# Editing an antibody Fv against a bacterial GatB/YqeY domain-containing protein

Target, a bacterial GatB/YqeY domain-containing protein: MTLLEQITFEMQQAMKAHDTVRRDTLRLVLAAAKNLEKEIGHVPDDAETLSVIQREAKRHRESIEEFRRGGRQDLVDQEQAELVILETYLPQLMDRAEIEEAARRHRAAGAQDKAQMGLVMRDLMAELKGRADGRLVNQVVQELLS

Starting Fv, numbered sequentially along each chain: VH: QVQLVQSGAEVKKPGSSVKVSCKASGGTIRYQAVSWVRQAPGQGLEWMGWIVRKFGVTNYAQKFQGRVIITADESSNTAYMELNSLKSEDTAVYYCAKSKGDSDDEYSSSNFLVFDIWGQGTMVTVSS VL: DIVLTQTPLSLPVSLGDQASISCRSSQSLSFLGGNTRLHWYLQKPGQSPKLLIYKVSNRFSGVPDRFSGSGSGTDFTLKISRVEAEDLGVYFCSQSLNLLTLTFGAGTKLELK

All structures and effects on binding here are computed predictions, not measurements.

## Trial 1: light-chain p.Asn35Ile

With light-chain p.Asn35Ile in CDR-L1, predicted affinity is essentially unchanged. Isoleucine rests against target Met94 just as asparagine does, which suggests that this contact does not need an amide. New polar contacts elsewhere, with target Glu87 and Glu98, bring no net benefit. The starting design remains the parent sequence.

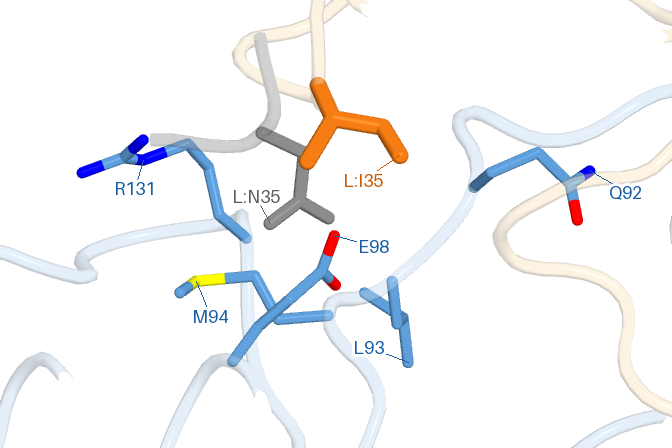
Light-chain p.Asn35Ile near target Met94 and Glu98, with the old side chain gray, the new one orange and target residues blue. Throughout, dashed lines are the polar contacts of just the one model drawn; the text goes by what most predictions agree on, which may be fewer bonds.

## Trial 2: heavy-chain p.Tyr107Lys

Predicted affinity decreases with heavy-chain p.Tyr107Lys in CDR-H3. Tyrosine lies against Gln80 and Val84 on a target helix, whereas lysine finds no lasting partner. The binder repositions, losing links to target Asp77, Leu93 and Glu98 while forming others. A flexible, charged chain is probably a poor substitute for a broad ring here.

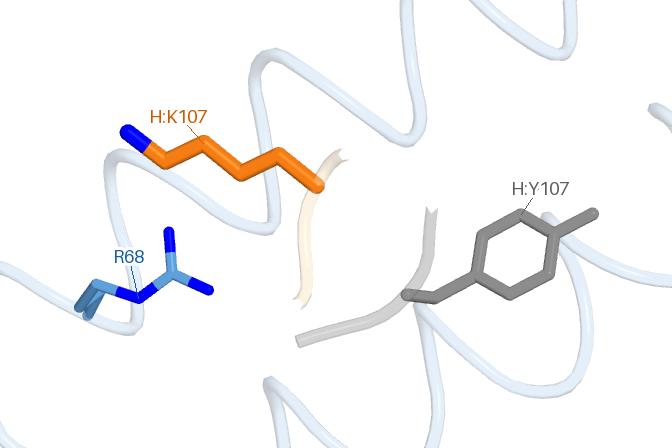
Heavy-chain p.Tyr107Lys with target Arg68, the old binder overlaid on the new pose.

## Trial 3: light-chain p.Asn98Met

Light-chain p.Asn98Met, in CDR-L3, produces a large increase in predicted affinity. Asparagine only grazes the target loop at Leu90, Pro91 and Gln92, but methionine settles against Pro91. Its longer, nonpolar side chain plausibly suits the proline ring, which offers a hydrocarbon surface and no hydrogen-bond donor. This design becomes the parent sequence.

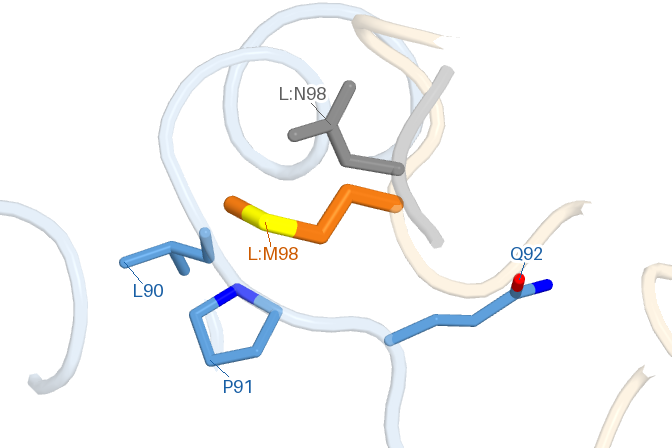
Light-chain p.Asn98Met beside target Leu90, Pro91 and Gln92.

## Trial 4: light-chain p.Gly33Asn

Light-chain p.Gly33Asn in CDR-L1 decreases predicted affinity. Glycine brushes target Arg131, while asparagine holds no consistent contact, and light-chain Met98 loses its hold on target Pro91. Glycine may permit a loop shape that supports the neighboring contacts.

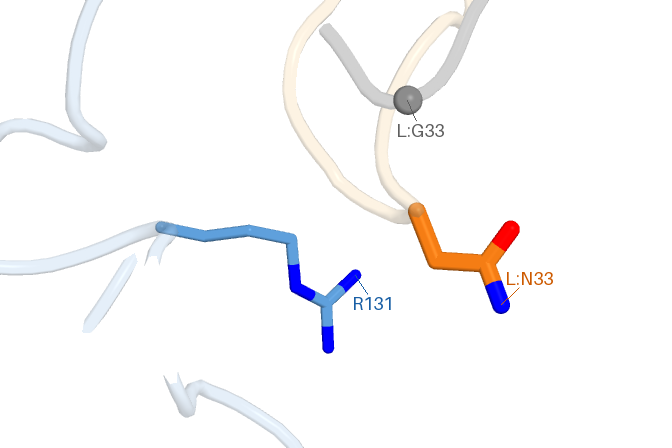
Light-chain p.Gly33Asn near target Arg131, the old binder overlaid on the new pose.

## Trial 5: heavy-chain p.Ser110Ala

Heavy-chain p.Ser110Ala in CDR-H3 leaves predicted affinity about level. Serine's faint contact with target Asp95 disappears, and elsewhere heavy-chain Asn59 gains a hydrogen bond to target Arg22. The serine hydroxyl seems to contribute little, and the parent sequence stays as it is.

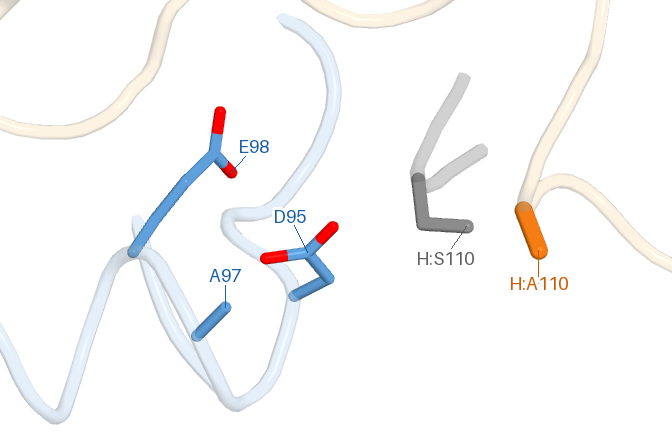
Heavy-chain p.Ser110Ala near target Asp95, Ala97 and Glu98.

## Trial 6: heavy-chain p.Tyr31Phe

For heavy-chain p.Tyr31Phe in CDR-H1, predicted affinity decreases. Tyrosine both leans on target Asp77 and hydrogen-bonds to it; phenylalanine merely skims Gln80. Heavy-chain Tyr107 also loses contact with target Gln80. Since the edit removes only a hydroxyl, that group probably secures the ring at the aspartate.

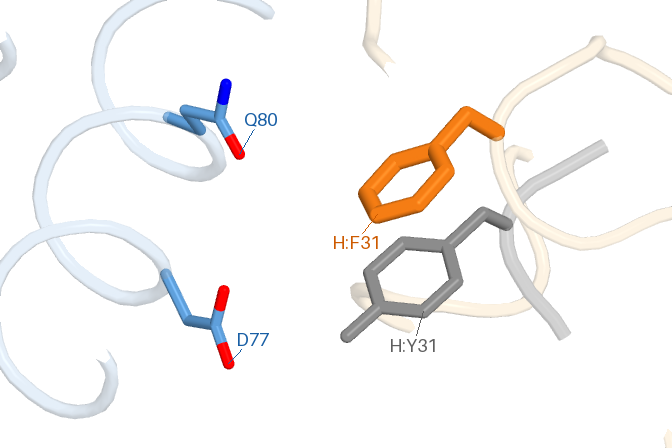
Heavy-chain p.Tyr31Phe beside target Asp77 and Gln80.

## Trial 7: light-chain p.Leu99Asn

Predicted affinity increases when CDR-L3 receives light-chain p.Leu99Asn. Leucine sits against target Glu87 and Thr88. Asparagine contacts Thr88 and Tyr89, hydrogen-bonds to the Thr88 backbone, and forms a backbone-to-backbone hydrogen bond with Leu90.

The target helix ends here, and helix ends expose carbonyls that an amide can satisfy but leucine cannot. This likely outweighs the lost contact between light-chain Asn35 and target Met94. The edit joins p.Asn98Met in the parent sequence.

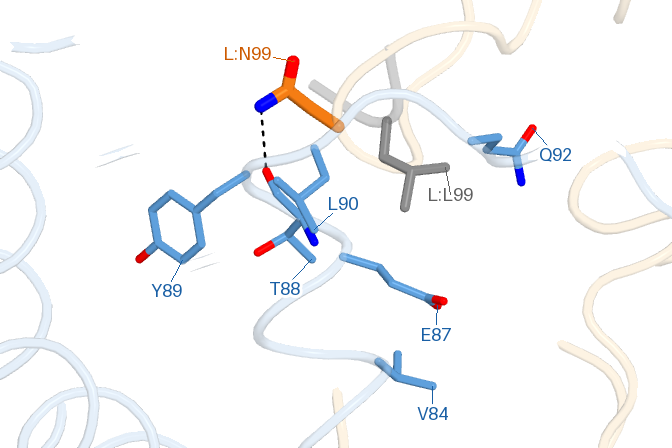
Light-chain p.Leu99Asn beside target Glu87, Thr88, Tyr89 and Leu90.

## Trial 8: heavy-chain p.Asn59Asp

Heavy-chain p.Asn59Asp in CDR-H2 brings a large decrease in predicted affinity. Asparagine rests on target Thr88, while aspartate only approaches Arg22, without forming a salt bridge. The binder moves, and contacts with target Asp77, Gln80 and Arg131 are lost as others appear. With side-chain size almost unchanged, the likely problem is a charge left without a good partner.

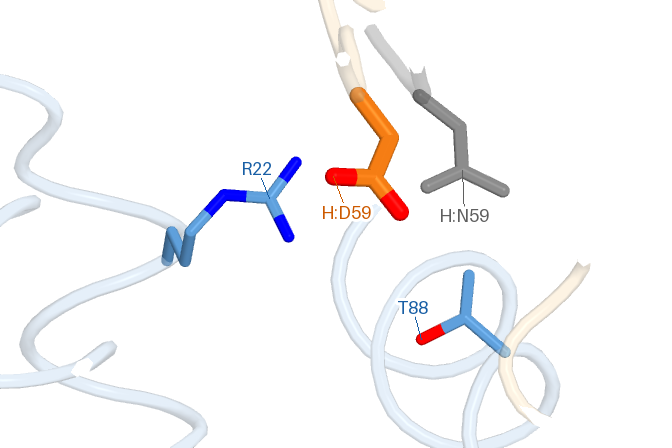
Heavy-chain p.Asn59Asp with target Arg22 and Thr88.

## Trial 9: heavy-chain p.Val57Asp

With heavy-chain p.Val57Asp, also in CDR-H2, predicted affinity decreases sharply. Valine makes a hydrophobic contact with target Ile85. With aspartate, the complex cannot be modelled reliably, so its new contacts are unknown. A reasonable inference is that stripping water from a carboxylate to place it against isoleucine costs too much.

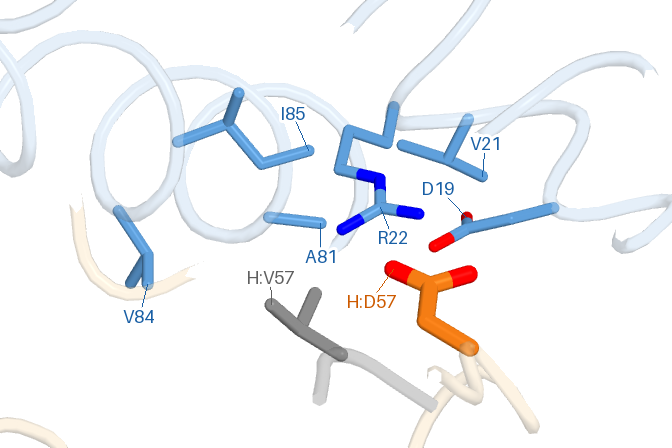
Heavy-chain p.Val57Asp near target Arg22, Ala81, Val84 and Ile85.

## Trial 10: heavy-chain p.Tyr31Asn

Heavy-chain p.Tyr31Asn in CDR-H1 decreases predicted affinity. Tyrosine's hydrogen bond and close fit with target Asp77 both go, and asparagine makes no persistent contact in their place. Asparagine can donate a hydrogen bond but is probably too short. Together with the phenylalanine result, this suggests that the position needs both reach and a donor.

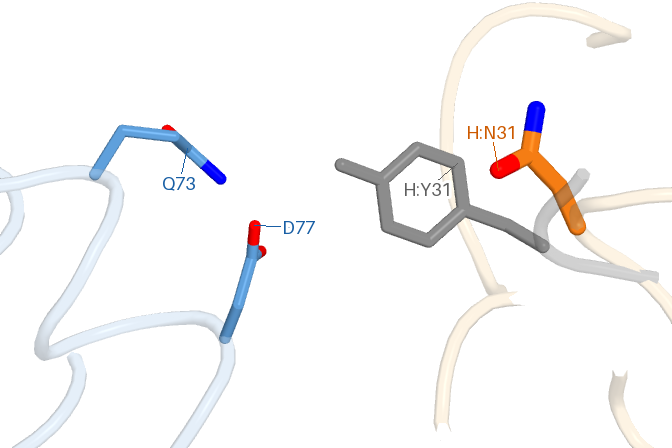
Heavy-chain p.Tyr31Asn near target Gln73 and Asp77.

## Trial 11: light-chain p.Lys55Arg

Predicted affinity decreases for light-chain p.Lys55Arg in CDR-L2. Lysine, which forms a salt bridge with target Asp95 in the starting design, has only a glancing contact with Glu98 in the parent sequence. Arginine does the same and keeps the charge, while the heavy chain gains contacts with target Thr88 and Asp95. The contacts do not explain the decrease.

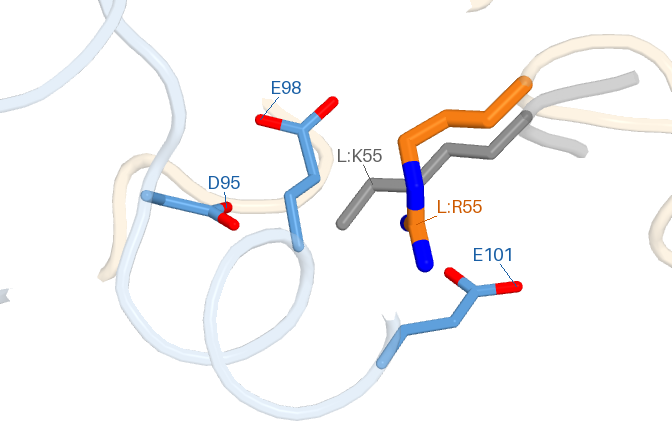
Light-chain p.Lys55Arg near target Asp95, Glu98 and Glu101.

## Trial 12: heavy-chain p.Tyr107His

Heavy-chain p.Tyr107His in CDR-H3 leads to a decrease in predicted affinity. Histidine keeps tyrosine's contacts with target Gln80 and Val84, yet the binder sits differently. Light-chain Arg37 loses its hydrogen bond to target Gln92, and light-chain Asn99 leaves target Tyr89. Lysine also displaces the binder, so tyrosine's larger ring may help set the orientation of the whole Fv.

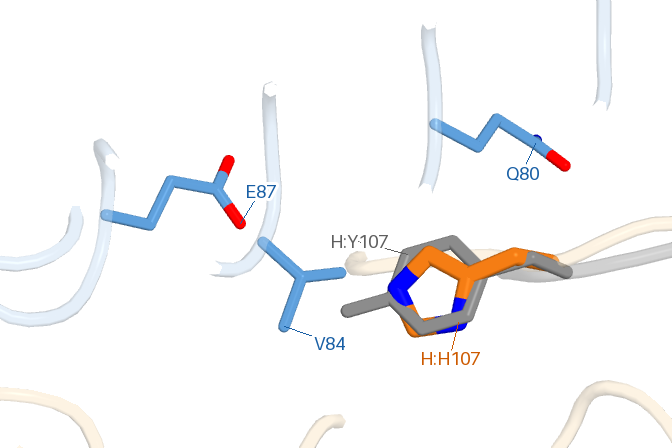
Heavy-chain p.Tyr107His beside target Gln80, Val84 and Glu87.

## Trial 13: light-chain p.Leu97Ile

Light-chain p.Leu97Ile in CDR-L3 makes little difference to predicted affinity. Both residues hydrogen-bond to target Gln92 backbone to backbone, which probably explains the tolerance. Hydrogen bonds from light-chain Arg37 to target Gln92 and from light-chain Asn99 to target Thr88 drop out without an evident cost. The parent sequence keeps leucine.

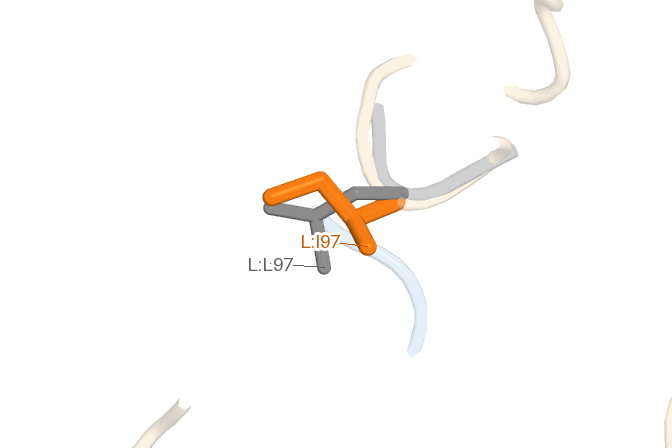
Light-chain p.Leu97Ile, with no target residue near enough to be drawn.

## Trial 14: light-chain p.Lys55Tyr

A large decrease in predicted affinity follows light-chain p.Lys55Tyr in CDR-L2. Where lysine only skims target Glu98, tyrosine lies against Asp95 and Glu98 and hydrogen-bonds to Asp95. However, the binder realigns, separating heavy-chain Tyr31 from target Asp77 and light-chain Phe31 from target Arg131. Local gains can thus accompany distant losses. Arginine and tyrosine both end in bulkier groups than lysine, which may be hard to accommodate here.

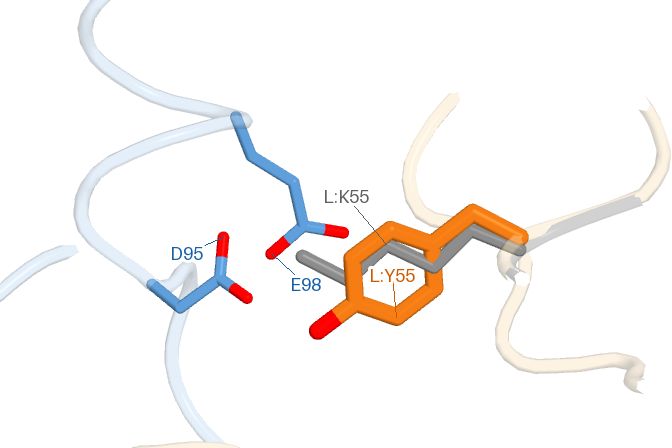
Light-chain p.Lys55Tyr with target Asp95 and Glu98, the old binder overlaid on the new pose.

## Trial 15: light-chain p.Arg37Tyr

Predicted affinity decreases steeply with light-chain p.Arg37Tyr in CDR-L1. Tyrosine still lies against target Gln92 and hydrogen-bonds to the Leu93 backbone, but lacks arginine's hydrogen bond to Gln92 and salt bridge with Glu98. Other light-chain contacts, with target Tyr89, Glu127 and Arg131, also vanish. Arginine's charged, multi-donor tip appears to tie this region together in a way a hydroxyl cannot.

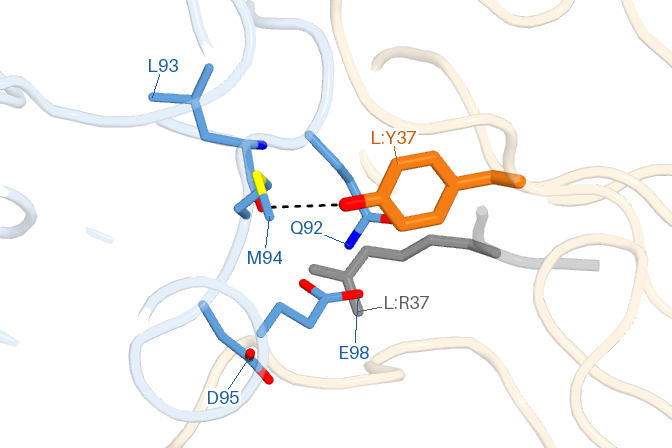
Light-chain p.Arg37Tyr beside target Gln92, Leu93 and Glu98.

## The final design

The best design overall carries light-chain p.Asn98Met and p.Leu99Asn. Its predicted affinity is far higher than that of the starting design, and its interface is modelled with confidence.

Final sequence: VH: QVQLVQSGAEVKKPGSSVKVSCKASGGTIRYQAVSWVRQAPGQGLEWMGWIVRKFGVTNYAQKFQGRVIITADESSNTAYMELNSLKSEDTAVYYCAKSKGDSDDEYSSSNFLVFDIWGQGTMVTVSS VL: DIVLTQTPLSLPVSLGDQASISCRSSQSLSFLGGNTRLHWYLQKPGQSPKLLIYKVSNRFSGVPDRFSGSGSGTDFTLKISRVEAEDLGVYFCSQSLMNLTLTFGAGTKLELK

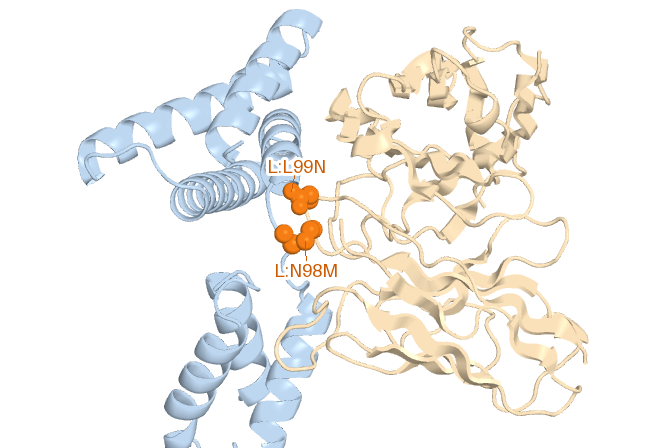
The final complex, with the target pale blue, the binder pale orange and the side chains that differ from the start as orange spheres.

## What this target wants from a binder

Along the target helix from Asp77 to Thr88, the predictions favor aromatic and uncharged side chains. Heavy-chain Tyr31 supplies a long hydrogen-bond donor for Asp77, Tyr107 covers Gln80 and Val84, Val57 meets Ile85, and Asn59 rests on Thr88. Heavy-chain Trp50 and Phe55 also line this helix, though neither is tested.

At the helix end and just beyond, the predictions favor a small amide at light-chain position 99 for the target backbone, and nonpolar methionine at 98 for target Pro91. Light-chain Arg37 supplies donors for target Gln92 and Leu93 and a positive charge for Glu98. Light-chain positions 35 and 97 tolerate isoleucine, and heavy-chain position 110 tolerates alanine.

The predictions disfavor aspartate at heavy-chain positions 57 and 59, every tested replacement of heavy-chain Tyr31 and Tyr107, tyrosine in place of light-chain Arg37, and the bulkier residues tried at light-chain Gly33 and Lys55.